Student: What is the target, and where does the binder sit on it?

Tutor: It is the transcriptional regulatory protein LiaR from Burkholderiales, possibly just one domain. A nanobody is modelled against a patch of helices, loops and a little strand. All structures and binding effects here are computed, and none is measured.

Student: The target sequence is: MLKVYLVEDDPLVAQHVLDTLNEAPGIRCVGHANRLGIARIDLPQCRPDVLLSDLGLPDGDGTELIGELSHAPAIDGVWHPHILVFSVFGDEARVIQAIEAGADGYFLKGCTSEELVRAVEQAARGESPISPAIARHLLKRFREDGFSDTSFRDSGFSEFGGGGGDTGMMDLDEPSRRDHEVSAREHEVLRLVAQGYVSEEIAERLLTTPSAVATAVRNVYRKLQLGQRARATVQAQSRPGWA

The starting nanobody is: QVQLVESGGGSVQAGGSLRLSCAASGNILSIYTMGWFRQAPGKEREGVAALFTSIDRAYYADSVKGRFTVSLDNAKNTVYLQMNSLKPEDTALYYCAAGRTFSPALRGVVDAYDYWGQGTQVTVSA

Numbering runs sequentially along each chain, without an antibody scheme. What touches what?

Tutor: The binder's Y32, in CDR1, lies against target Q15, L18 and H32. CDR3 residues 101 to 106 cover the target's C29 to N34 stretch and its helical I38, I41, D42, Q45 and C46. Binder S103 hydrogen bonds to target D42.

Student: What do V110L and A112L do?

Tutor: That variant is much less likely to bind, by the model. Neither CDR3 residue has a steady target contact beforehand, and the variant has no reliable pose. The larger leucines might disturb the loop's shape, but the contacts cannot tell us.

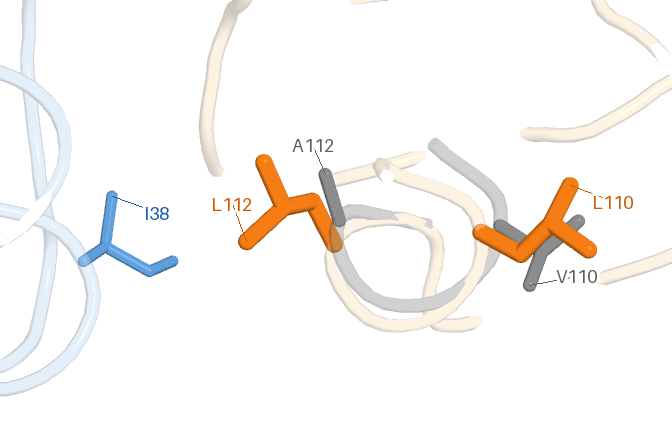
V110L and A112L, laid onto the earlier pose near target I38, with old side chains gray, new ones orange and target residues blue. In every panel, a dashed line is a polar contact in that particular model; the text counts only contacts that most of the models share.

Student: And T101V?

Tutor: Predicted affinity is far lower. In CDR3, T101 rests against target A33, N34 and I38. Valine keeps roughly that shape, with a methyl replacing the hydroxyl, but the model cannot place this variant confidently, so the cause is unclear.

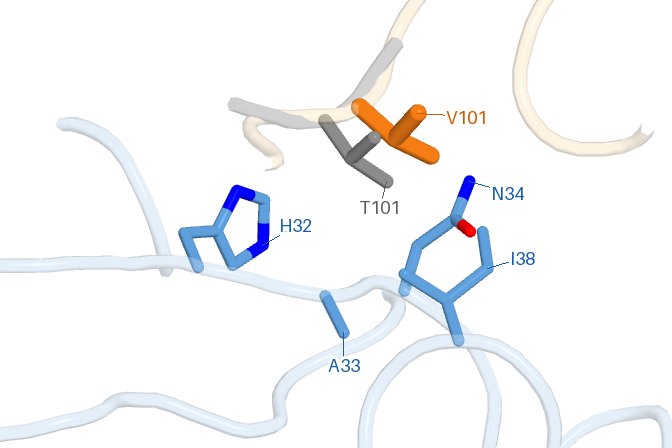
T101V with target H32, A33, N34 and I38.

Student: How about R57Y, in CDR2?

Tutor: It is predicted to bind worse. The arginine has no lasting contact with the target, and exchanging its charge for an aromatic ring leaves the pose uncertain. No lost contact accounts for this.

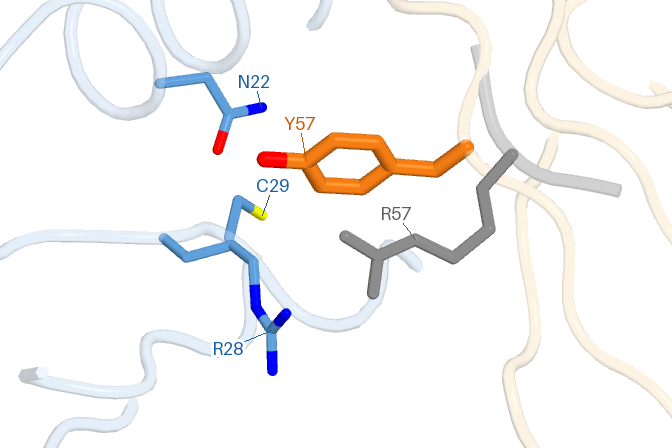
R57Y with target N22, R28 and C29.

Student: What if R57Y comes with A105M?

Tutor: The modelled interaction gets weaker, again without a dependable pose. CDR3's A105 sits against target D42 and Q45 and hydrogen bonds to D42 through its backbone. Methionine might crowd that spot, but R57Y is unfavorable alone, so we cannot blame A105M.

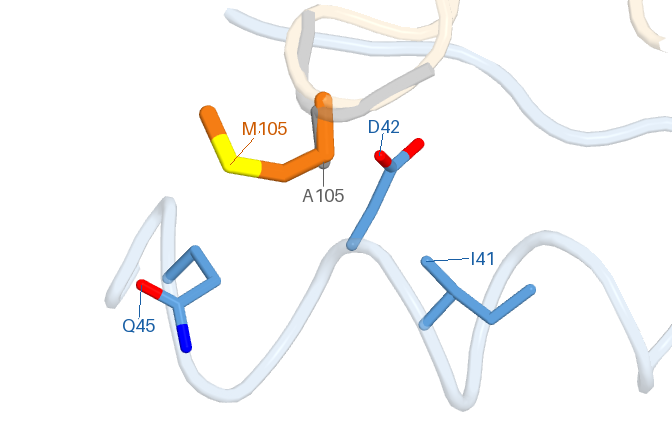
A105M with target I41, D42 and Q45.

Student: What about T101I with F102W?

Tutor: The pair is predicted to bind worse. The binder's F102 lies along target C29, V30, G31 and H32, with a backbone-to-backbone hydrogen bond to H32. Both substitutions add bulk, which may not fit there, though no trustworthy pose emerges to show it.

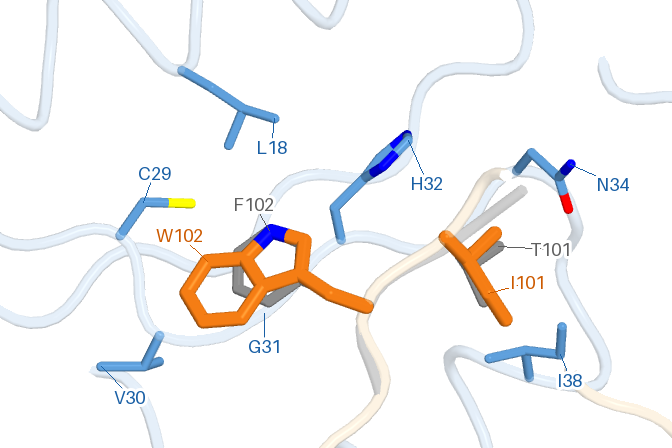
T101I and F102W with target L18, C29 to H32, N34 and I38.

Student: And S54V?

Tutor: Predicted affinity is higher. In CDR2, the serine only grazes target N22, whereas valine packs against target L18. A nonpolar side chain meeting a leucine plausibly explains the gain. This variant becomes the working design.

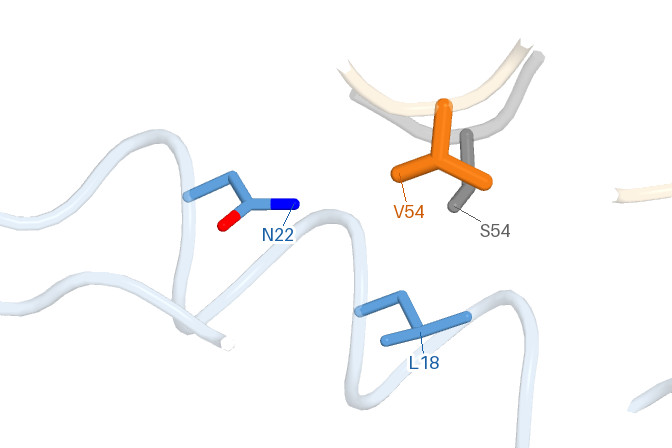
S54V with target L18 and N22.

Student: What happens with P104H and A105K?

Tutor: The modelled interaction gets much weaker. The binder's P104 rests on target C46, while A105 fits against I41, D42 and Q45. The variant has no convincing pose, although lysine might seem a natural partner for D42. Losing proline's rigidity or adding bulk could be responsible.

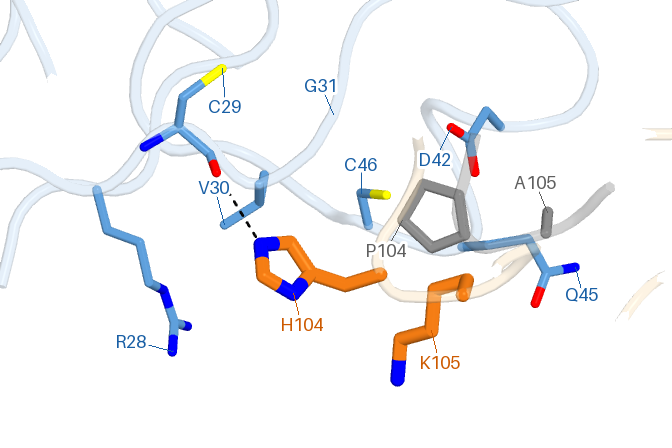
P104H and A105K with target R28 to G31, D42, Q45 and C46.

Student: How do R100K and L106I fare, both in CDR3?

Tutor: They make the nanobody less likely to bind, by the model. R100 has a backbone hydrogen bond to target H32, while K100 merely brushes H32 and N34. L106 reaches target I38 and I41, but isoleucine keeps only I38. The binder's D111 also loses its backbone hydrogen bond to target R35, so these conservative changes may shift the loop.

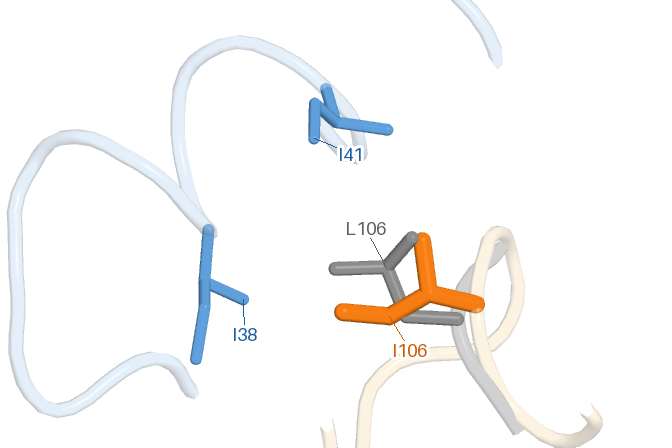
L106I with target I38 and I41.

Student: What about Y32N with V54S?

Tutor: Predicted affinity drops. Besides packing on target Q15, L18 and H32, the tyrosine hydrogen bonds to the target backbone at P11 and Q15. The shorter asparagine hardly reaches that surface, and serine at 54 only skims L18 and N22. V54S undoes an earlier gain, so the cost of Y32N itself is unknown.

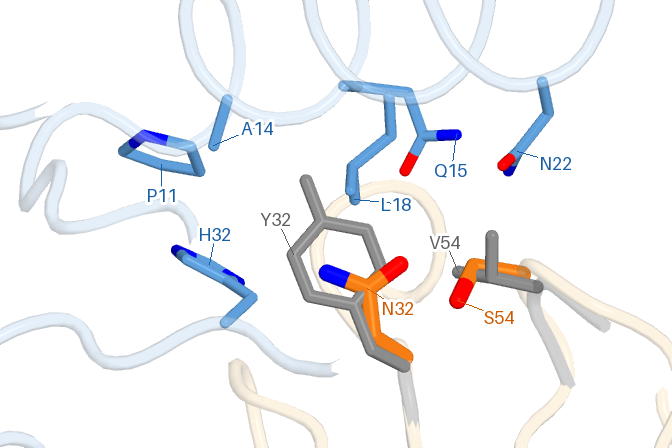
Y32N and V54S with target P11, A14, Q15, L18, N22 and H32.

Student: And S30E with Y32A, in CDR1?

Tutor: This variant is predicted to bind worse. The binder's S30 hydrogen bonds to the backbone of target P11, while glutamate just leans on that proline. Alanine at 32 keeps none of the tyrosine's steady contacts. Either loss could matter.

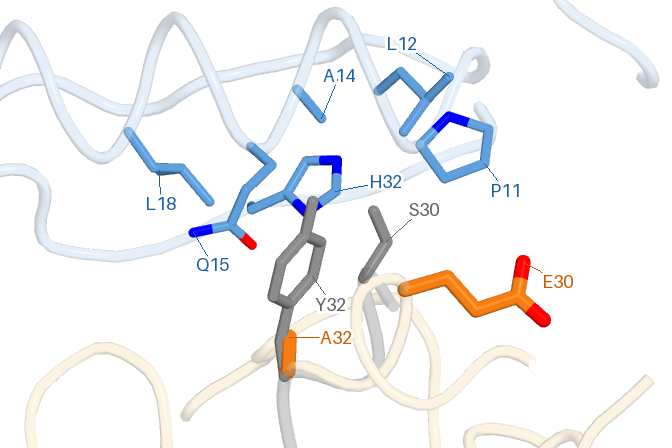
S30E and Y32A with target P11, L12, A14, Q15, L18 and H32.

Student: What does T101V do alongside V109S?

Tutor: The modelled interaction gets stronger. In the working design, T101 touches target H32, A33 and N34, and valine keeps these while adding nonpolar I38. CDR3 position 109 has no steady target contact as valine or serine. Both substitutions are carried forward.

Student: Yet T101V alone lowers predicted affinity sharply.

Tutor: In the starting design, yes. Here V54 and S109 are present too, so valine's effect may depend on its surroundings, or V109S may supply the gain. These variants cannot separate the two explanations.

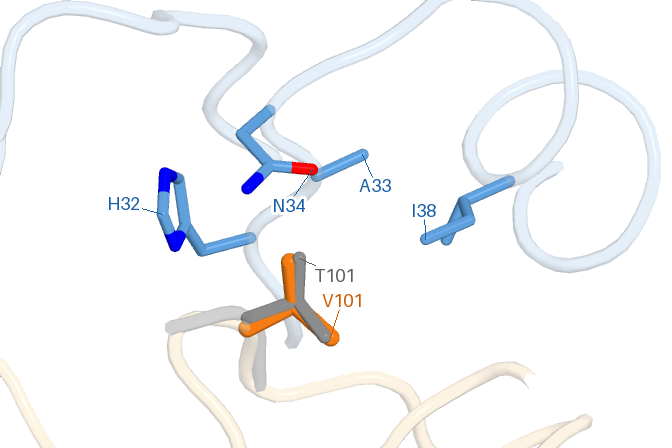
T101V with target H32, A33, N34 and I38.

Student: How about L29S and M34L, in CDR1?

Tutor: Together they are predicted to bind better, and both join the working design. Binder position 29 barely meets target Q15 before or after, and binder position 34 makes no steady target contact either way. The contacts leave the gain unexplained, though an effect on CDR1's shape is possible.

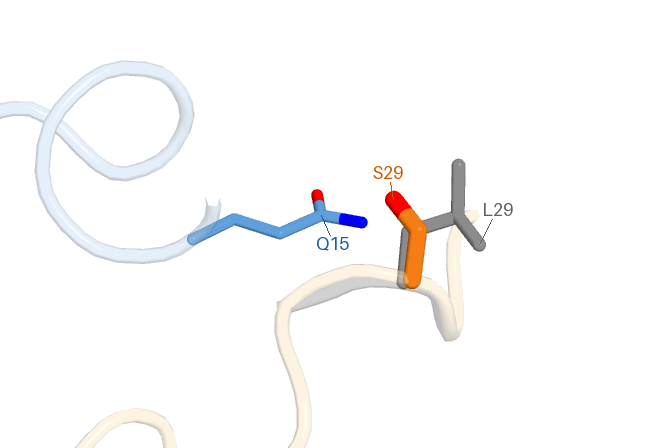
L29S near target Q15.

Student: And R57T?

Tutor: Predicted affinity is about the same, so the working design keeps R57. Neither side chain engages the target steadily. The positive charge seems dispensable, which suggests that the R57Y result has more to do with introducing tyrosine.

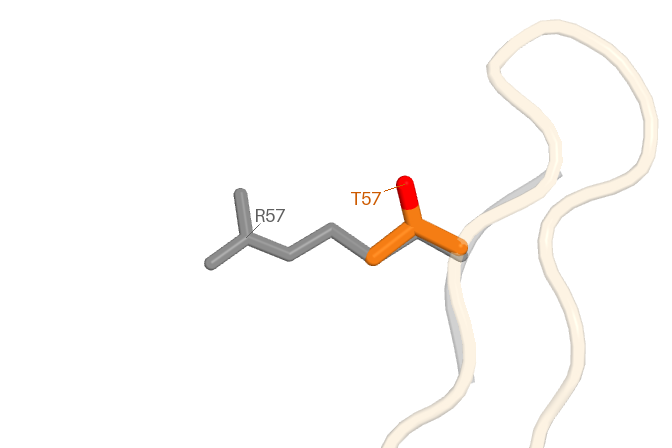
R57T, with no target residue close enough to be drawn.

Student: What about Y32P with F102L?

Tutor: The variant is far less likely to bind, by the model. Proline loses the tyrosine's packing on target Q15, L18 and H32, and its hydrogen bond to the Q15 backbone. Leucine at 102 keeps the backbone bond to target H32 and touches G31, but loses packing on V30 and H32. The aromatic rings probably supply useful surface, and proline may also distort CDR1.

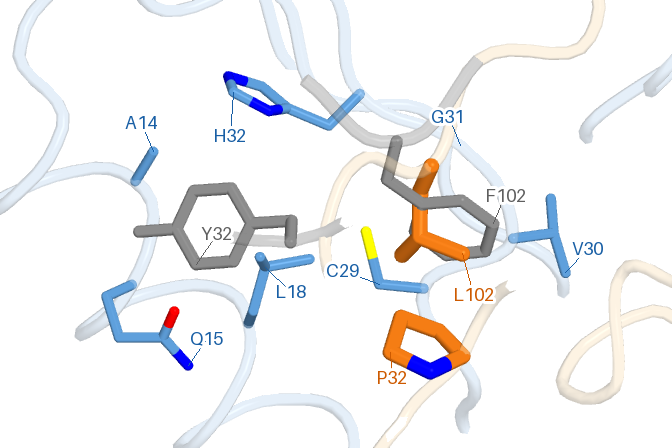
Y32P and F102L with target A14, Q15, L18 and C29 to H32.

Student: Which design is best overall?

Tutor: The one carrying L29S, M34L, S54V, T101V and V109S. It is predicted to bind far better than the start, with moderate confidence in its modelled interface.

Its sequence is: QVQLVESGGGSVQAGGSLRLSCAASGNISSIYTLGWFRQAPGKEREGVAALFTVIDRAYYADSVKGRFTVSLDNAKNTVYLQMNSLKPEDTALYYCAAGRVFSPALRGSVDAYDYWGQGTQVTVSA

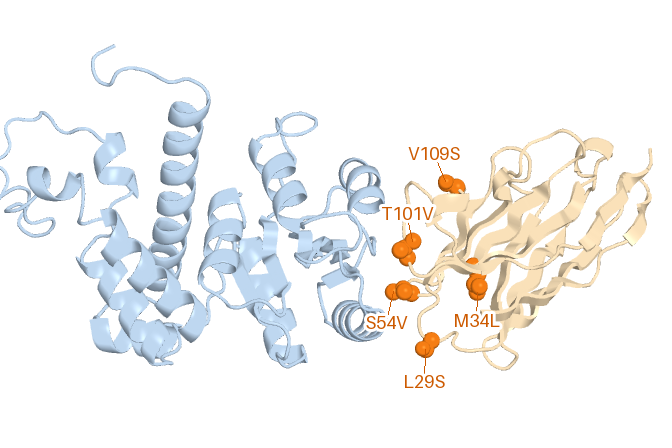
The final complex, with the target pale blue, the binder pale orange and side chains that differ from the start as orange spheres.

Student: So what does this target want from a binder?

Tutor: The predictions favor tyrosine at binder position 32, against target Q15, L18 and H32, and phenylalanine at 102, along target V30 to H32. They favor compact P104 and A105 against the target helix, with L106 spanning I38 and I41. Hydrogen bonds run from S103 and the A105 backbone to target D42, and from the D111 backbone to target R35.

Valine at 54 is favored, although its L18 contact is not among the final design's main ones. Valine at 101 suits the surface by target I38, but is supported only alongside V54 and S109.

The predictions argue against tyrosine at 57, against shrinking the aromatic residues, and against adding bulk at 101, 102, 104, 105, 110 and 112. Most of those warnings come from paired substitutions, so they apply more firmly to the pairs than to any single position.